Target, an ATP synthase F1 complex delta/epsilon subunit N-terminal domain-containing protein from a Candidatus Saccharibacteria bacterium: MASRQDASTGEIVADKEEKTIPEGLIFCKVYSPYKTYFEGNVKSISAENDTGVFDILAKHHNFLTLLIPCQLVIRGIENAPEDREEVIKISRAIMQVRPNDVYVFLDI

Starting binder, a nanobody of 115 residues: QVQLQESGGGLVQPGGSLRLSCAASGSISSFLFMGWYRQPPGKQREWVATILNTGETFYADSVKGRFAISRDNAKNTVYLQMNDLKPEDTAVYYCNAFKDDKKSWGQGTQVTVSS

Structure prediction before any mutation:
Amino acid sequence: MASRQDASTGEIVADKEEKTIPEGLIFCKVYSPYKTYFEGNVKSISAENDTGVFDILAKHHNFLTLLIPCQLVIRGIENAPEDREEVIKISRAIMQVRPNDVYVFLDI
Amino acid sequence: QVQLQESGGGLVQPGGSLRLSCAASGSISSFLFMGWYRQPPGKQREWVATILNTGETFYADSVKGRFAISRDNAKNTVYLQMNDLKPEDTAVYYCNAFKDDKKSWGQGTQVTVSS
């Protein structure tokens, strides 16, 4: 289901459409110009900036920050076991948070 | 397409000051962030400073307290004020900007700190 859709088949081309986000989840994308490291709906993302470690969940206020080298920890991944975590070691990055999505751009 | 042009580089004595400018072809109020990098002779390009569209600023440890990034939206320009310059600040300084999921780079301006 994840990637591809047109009207004649009922499938969704997910990379070009606004996604409906399930209640309690937030859309998360971690990427560089060369690669997407993670993309999907999740319950939370933990990260670190120069003030400390913090968590992002659904319905977070708009927020933009520079991340310092840290491990991004992604939890509650949609359609995965409850205890599955995705851990991405990052260097400097920009994180943009909106109520229903978070984007982390790694090439900074 | 965003075009960036740096200016203000030159030769300066240790302890001196310079202000670099980066003029953009478009409105910088729409950019998510802008920043400065530098490439010292024979070394890799390294991050110097970033300013977010919120106005929040960030600096590399090597320049904290000496350099200040700022912007003037009316002039579509980002500045780097460099004070207490040291020989290790010698580099080509590059401006960048992020808009529409794309980073753009300027051509660079040379800063040389030498007695």
């Amino acid at each position: 289901m994840a990637s591809r859709q047109d009207a004649s088949t009922g499938e969704i081309v997910a990379d070009k459409e606004e996604k409906t986000i399930p209640e309690g989840l937030i859309f998360c994308k971690v990427y560089s110009p060369y690669k997407t490291y993670f993309e999907g709906n999740v319950k939370s993302i933990s990260a670190e900036n120069d003030t400390g470690v913090f968590d992002i969940l659904a319905k977070h206020h708009n927020f933009l920050t520079l991340l310092i080298p840290c491990q991004l920890v992604i939890r509650g991944i949609e359609n995965a076991p409850e205890d599955r975590e995705e851990v991405i070691k990052i260097s400097r990055a920009i994180m943009q948070v909106r109520p229903n999505d978070v984007y982390v751009f790694l090439d900074i | 397409q965003v075009q960036l042009q740096e200016s203000g580089g030159g030769l300066v004595q240790p302890g001196g000051s310079l202000r670099l400018s980066c003029a953009a072809s478009g409105s910088i109020s729409s950019f998510l962030f802008m920043g400065w990098y530098r490439q010292p002779p024979g070394k890799q390009r390294e991050w110097v400073a970033t300013i977010l569209n919120t106005g929040e600023t960030f600096y590399a440890d090597s320049v904290k307290g000496r350099f200040a990034i700022s912007r003037d939206n009316a002039k579509n320009t980002v500045y780097l004020q460099m004070n207490d310059l040291k020989p290790e600040d010698t580099a080509v300084y590059y401006c960048n900007a992020f808009k529409d999921d794309k980073k753009s780079w300027g051509q660079g301006t040379q800063v040389t700190v030498s007695s």

The site lies mostly on strands of the target, which present the hydrophobic L64, L66, I94 and F105 alongside K29, Y31, T65, Q96 and Y103. Loops contribute D50, R92 and I108, and D107 lies close by. The starting nanobody meets this surface with all three CDR loops and with framework residue W47. Numbering runs sequentially along each chain, without an antibody scheme.

Nothing here is measured: the complexes are predicted, and every effect on binding is judged from those predictions.

## Step 1: E56K

The binder's E56, in CDR2, only grazes the target's L64. With lysine there, the model finds the design more likely to bind. K56 forms a salt bridge with the target's D50, while contact with the target's L66 passes from the binder's W47 to its T50. Replacing a negative charge with a positive one near an aspartate probably explains the gain. E56K is carried forward.

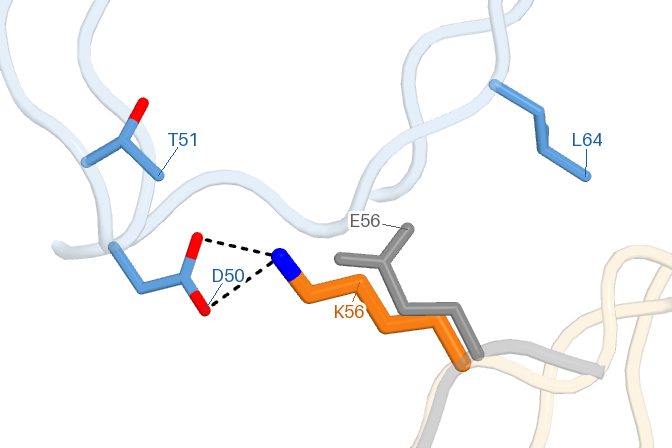
E56K near the target's D50, T51 and L64, with the old side chain gray, the new one orange and target residues blue. Each close-up shows one of several predicted models, with close polar atoms joined by dashes; the text counts only contacts that most of the models share.

## Step 2: K56H

Histidine replaces the binder lysine that pairs with the target's D50. By the model, this variant is less likely to bind. H56 keeps no lasting contact, and the binder's F33 and K103 both leave the target's F105. Histidine is shorter and mostly uncharged at neutral pH, so it is probably a poor partner for the aspartate. K56 stays.

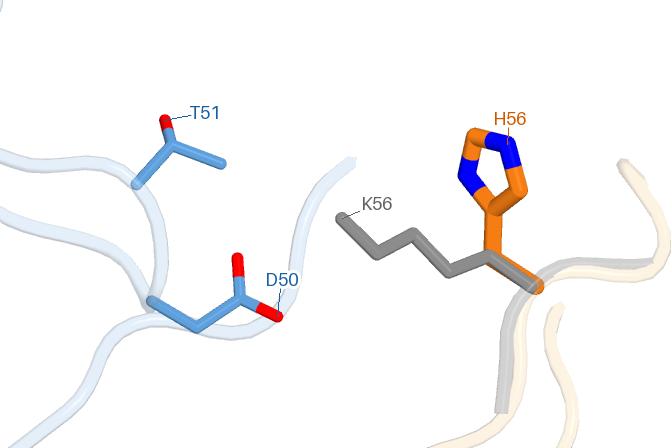
K56H beside the target's D50 and T51.

## Step 3: F58H

In CDR2, the binder's F58 rests against the target's D50 and L66. Changing it to histidine leaves the design about as likely to bind, by the model. H58 keeps L66 but not D50, and the binder's T50 and K103 lose their packing. A smaller, more polar ring seems adequate here, but the mutation is not adopted at this step.

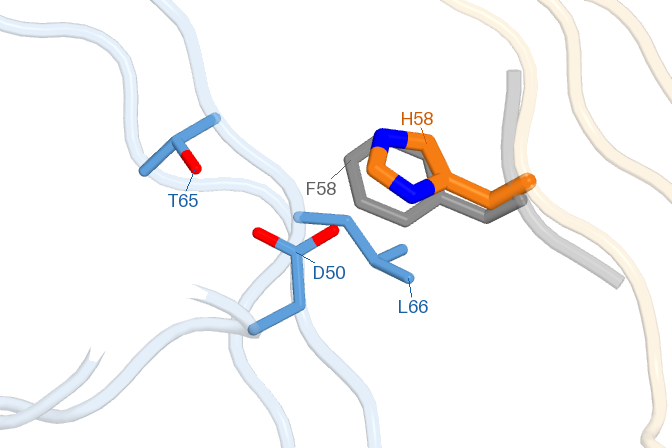
F58H with the target's D50, T65 and L66.

## Step 4: F58W

The same binder phenylalanine, lying against the target's D50 and L66, now becomes tryptophan. Predicted binding becomes far less likely, and the model cannot place the nanobody reliably. With no contacts to read, one can only infer that the double ring is too bulky for a spot that accepts phenylalanine or histidine. F58 remains.

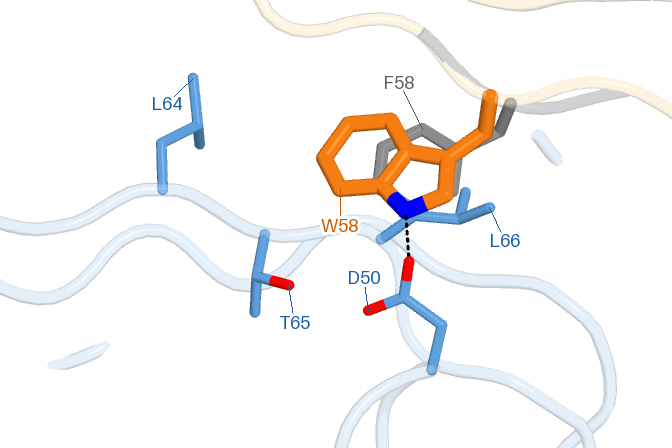
F58W with the target's D50, L64, T65 and L66.

## Step 5: F33L

The binder's F33, in CDR1, spans the target's I94, F105 and I108. The leucine variant is less likely to bind, according to the model. L33 reaches only I94. The binder's Y37 gains a hydrogen bond and packing with the target's R92, and W47 takes L66 back from T50, but this does not compensate. Leucine probably covers the hydrophobic patch less well than a broad ring, and F33 is kept.

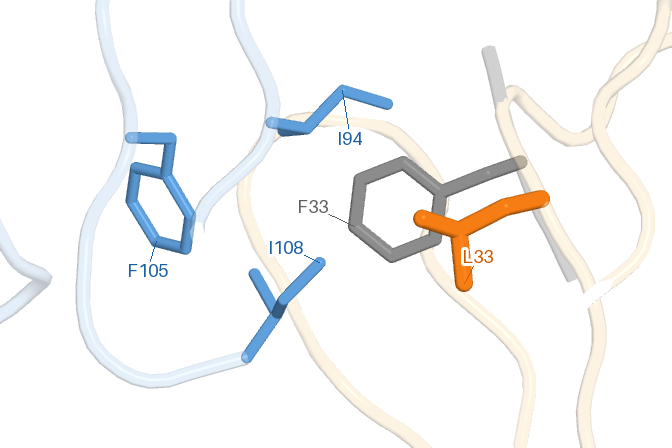
F33L facing the target's I94, F105 and I108.

## Step 6: L52I, N53V and F98L

In the binder's CDR2, L52 lies against the target's L64 and T65, and N53 brushes L64. In CDR3, F98 sits on the target's F105. With all three mutated, the model rates binding far less likely.

I52 keeps L64 but loses T65, V53 settles against L64, and L98 still meets F105, though the binder's F33 no longer does. These modest shifts do not explain so large a drop, and no single mutation can be blamed. None is kept.

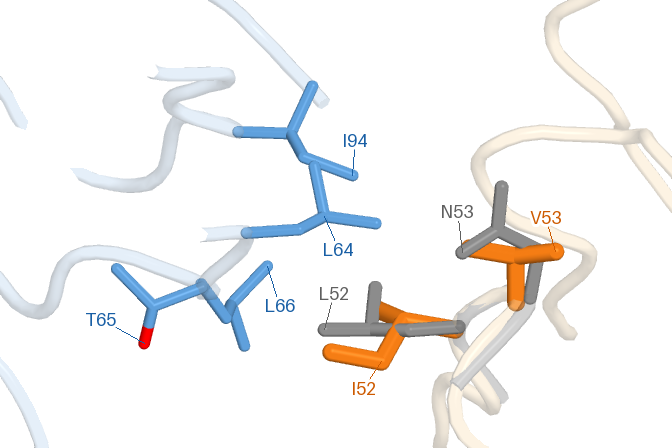
L52I and N53V near the target's L64, T65, L66 and I94.

## Step 7: K56R

Arginine takes the place of the binder lysine bridged to the target's D50. The modelled likelihood of binding is essentially unchanged. R56 makes the same salt bridge, although the binder's F33 loses the target's F105. Read with steps 1 and 2, this suggests that a long, positive side chain is what matters. The best design so far keeps K56.

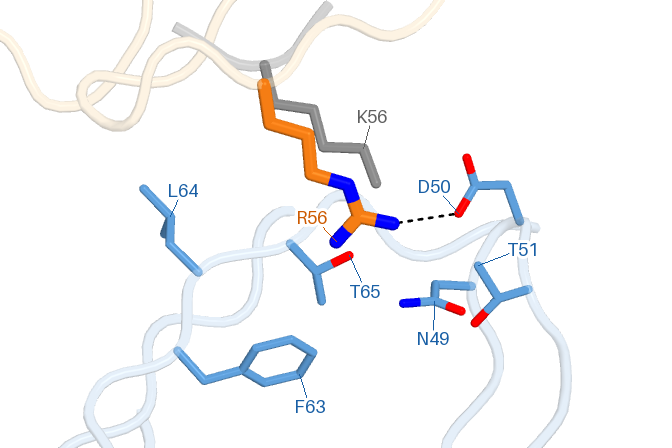
K56R among the target's N49, D50, T51, F63, L64 and T65.

## Step 8: K103W

The binder's K103, in CDR3, lies along the target's F105 and hydrogen-bonds to the backbone of its D107. Tryptophan makes the design less likely to bind in the model. W103 trades those contacts for the target's I108, while the binder's F33 loses both F105 and I108. The large ring may displace F33 from part of its patch. The mutation is dropped.

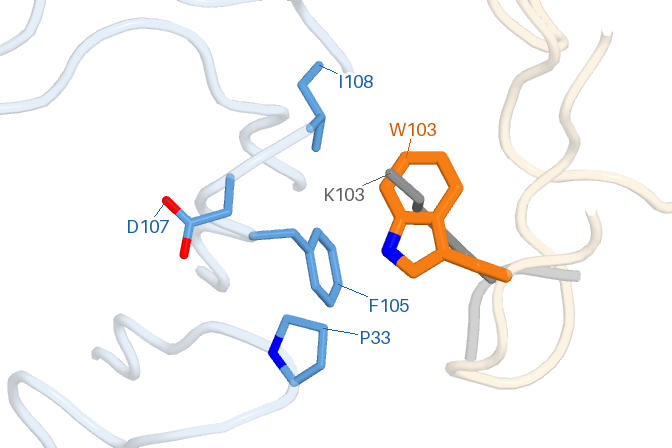
K103W near the target's P33, F105, D107 and I108.

## Step 9: F33A, F58Q and K103N

These mutations remove the binder's F33 from the target's I94, F105 and I108, F58 from D50 and L66, and K103 from F105 and the D107 backbone. The model judges the result less likely to bind.

A33 hardly reaches I94, Q58 keeps L66, and N103 keeps only the backbone hydrogen bond. The binder's Y37 gains the target's R92 and I108. Lost hydrophobic coverage is a plausible cause, though the three effects cannot be separated. All are set aside.

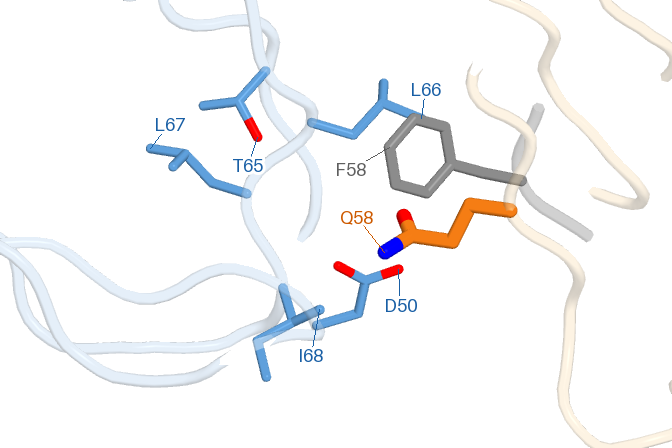
F58Q with the target's D50, T65, L66, L67 and I68.

## Step 10: F58I

Isoleucine replaces the binder ring that rests on the target's D50 and L66. By the model, binding is now far less likely, and no trustworthy complex emerges. Hydrophobicity alone seems insufficient. Isoleucine branches close to the backbone and may fit badly where phenylalanine, histidine and glutamine all reach L66. F58 is retained.

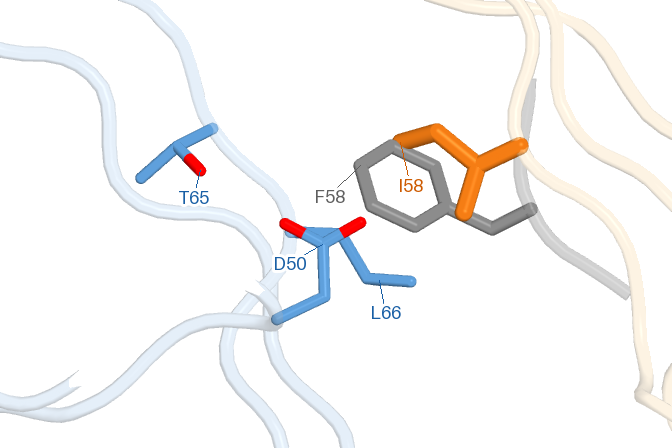
F58I beside the target's D50, T65 and L66.

## Step 11: F98I

The binder's F98 meets the target's F105, one aromatic residue against another. The isoleucine variant is much less likely to bind, by the model, which settles on no dependable arrangement. The flat ring may be what suits F105. That would also fit step 6, where leucine kept the contact but the design still fell sharply. F98 stays.

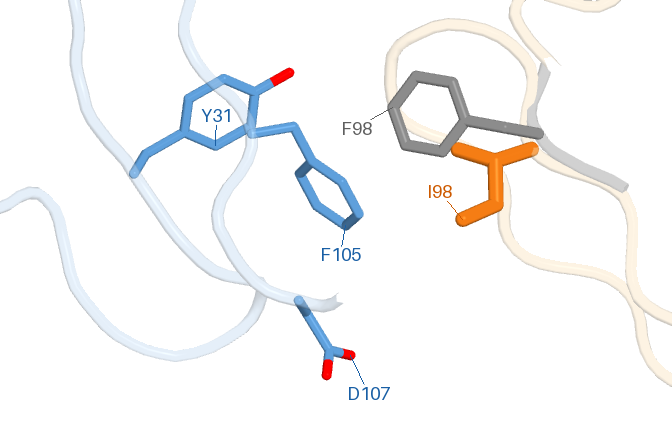
F98I, with the variant laid onto the earlier design's pose, near the target's Y31, F105 and D107.

## Step 12: F58H, D101E and K103L

Before these mutations, the binder's F58 touches the target's D50 and L66, D101 hydrogen-bonds to Y31, and K103 contacts F105 and the D107 backbone. The combination is more likely to bind, by the model.

H58 keeps L66, E101 only skims the target's K29, Y31 and Y103, and L103 rests on F105. The binder's Y37 gains the target's I108, while its T50 loses L66. Since F58H alone made little difference, the gain may involve the CDR3 mutations, perhaps leucine suiting F105, but neither is tested alone. All three are carried forward.

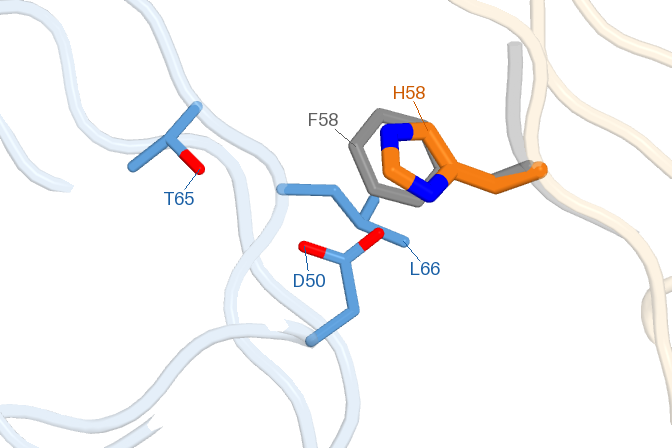
F58H shown with the target's D50, T65 and L66.

## Step 13: F33L, N53S and L103D

In the best design so far, the binder's F33 touches the target's I94 and I108, N53 brushes L64, and L103 lies on F105. Mutating them together makes predicted binding far less likely, and leaves the nanobody's placement uncertain. F33L was already unfavorable alone, and an aspartate near the target's F105 and acidic D107 may add to the cost. The set is discarded.

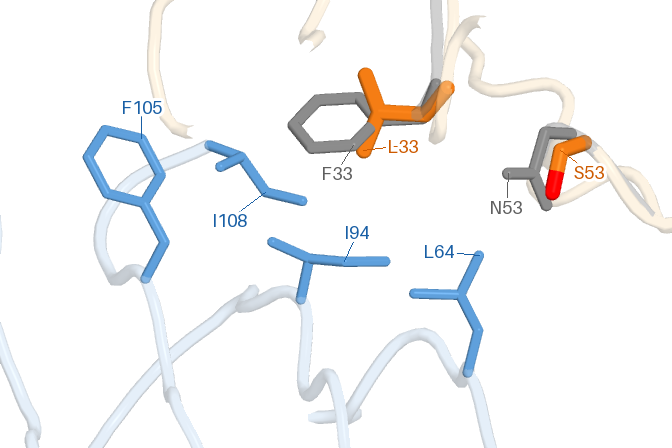
F33L and N53S near the target's L64, I94, F105 and I108.

## Step 14: N53R

The binder's N53 makes only glancing contact with the target's L64. With arginine, the model considers the design more likely to bind. R53 lightly touches both L64 and the target's Q96. Its longer reach may help, but such faint contacts do not really explain the gain. N53R joins the best design so far.

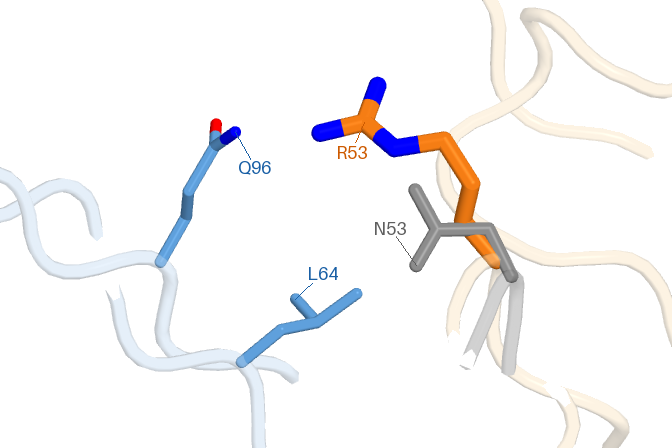
N53R next to the target's L64 and Q96.

## Step 15: L52E

Glutamate replaces the binder's L52, which nestles against the target's L64 and T65. The design becomes far less likely to bind, by the model, and has no reliable docked position. Burying a charge against a leucine is costly, which is the probable reason. L52 is kept.

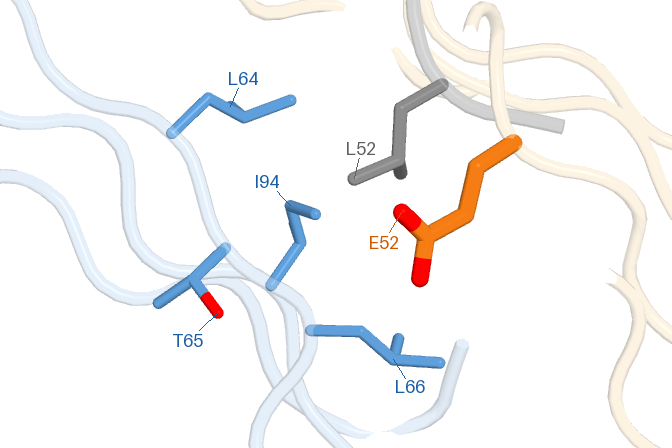
L52E facing the target's L64, T65, L66 and I94.

## Step 16: R53H

The binder's R53, in light contact with the target's L64 and Q96, becomes histidine. The model finds this version less likely to bind. H53 grazes only L64, as asparagine did. Length or positive charge may be the advantage of arginine, though the contacts give little evidence. R53 remains.

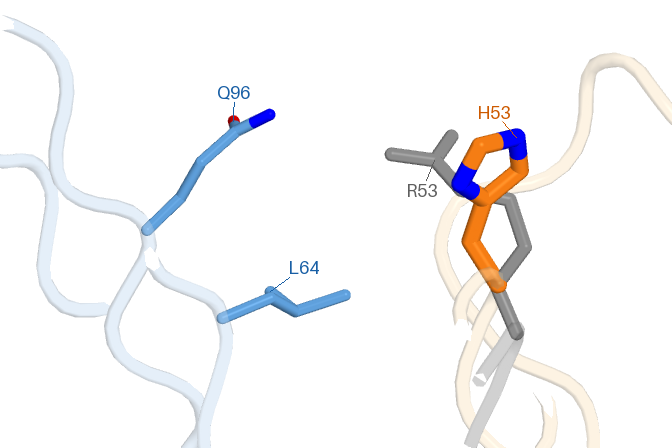
R53H beside the target's L64 and Q96.

## Step 17: F33I

At this point the binder's F33 rests on the target's I94. Isoleucine leaves the design far less likely to bind in the model. Yet I33 touches both I94 and the target's I108, and the binder's E101 gains Y31, while its L32 loses L64. The contacts do not account for a drop this large. As with leucine, an aliphatic side chain may be a poor substitute for the ring. F33 stays.

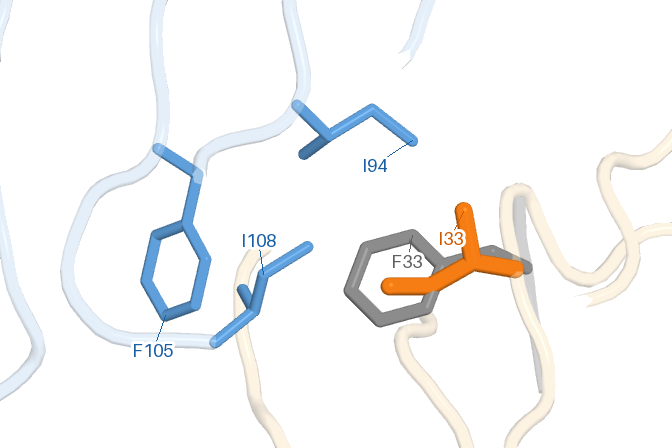
F33I with the target's I94, F105 and I108.

## What this target wants

The best design overall comes from step 14 and carries N53R, E56K, F58H, D101E and K103L. By the model, it is far more likely to bind than the start, and its interface is predicted with confidence.

Final binder: QVQLQESGGGLVQPGGSLRLSCAASGSISSFLFMGWYRQPPGKQREWVATILRTGKTHYADSVKGRFAISRDNAKNTVYLQMNDLKPEDTAVYYCNAFKDEKLSWGQGTQVTVSS

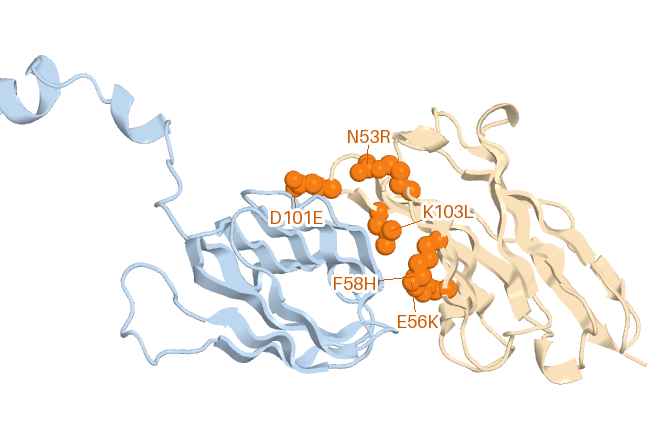
The final complex, with the target pale blue, the binder pale orange and side chains that differ from the start as orange spheres.

The predictions favor hydrophobic coverage of the target's strands. The binder's F33 covers I94, F98 meets F105, and L52 covers L64 and T65. Binder residues L32 and T54 also surround L64, W47 lies against the target's R92, and Y37 hydrogen-bonds to the backbone of I108, though these four are never mutated.

At binder position 56, the model prefers lysine or arginine to pair with the target's D50. At 58, it accepts phenylalanine or histidine against L66. It also favors arginine at 53, for unclear reasons. E101 and L103 are supported only as part of a combination, and neither makes a firm contact in the final complex.

The predictions argue against aliphatic replacements for the binder's rings at 33 and 98, glutamate at 52, histidine at 53 or 56, isoleucine at 58, and the bulk of tryptophan at 58 or 103.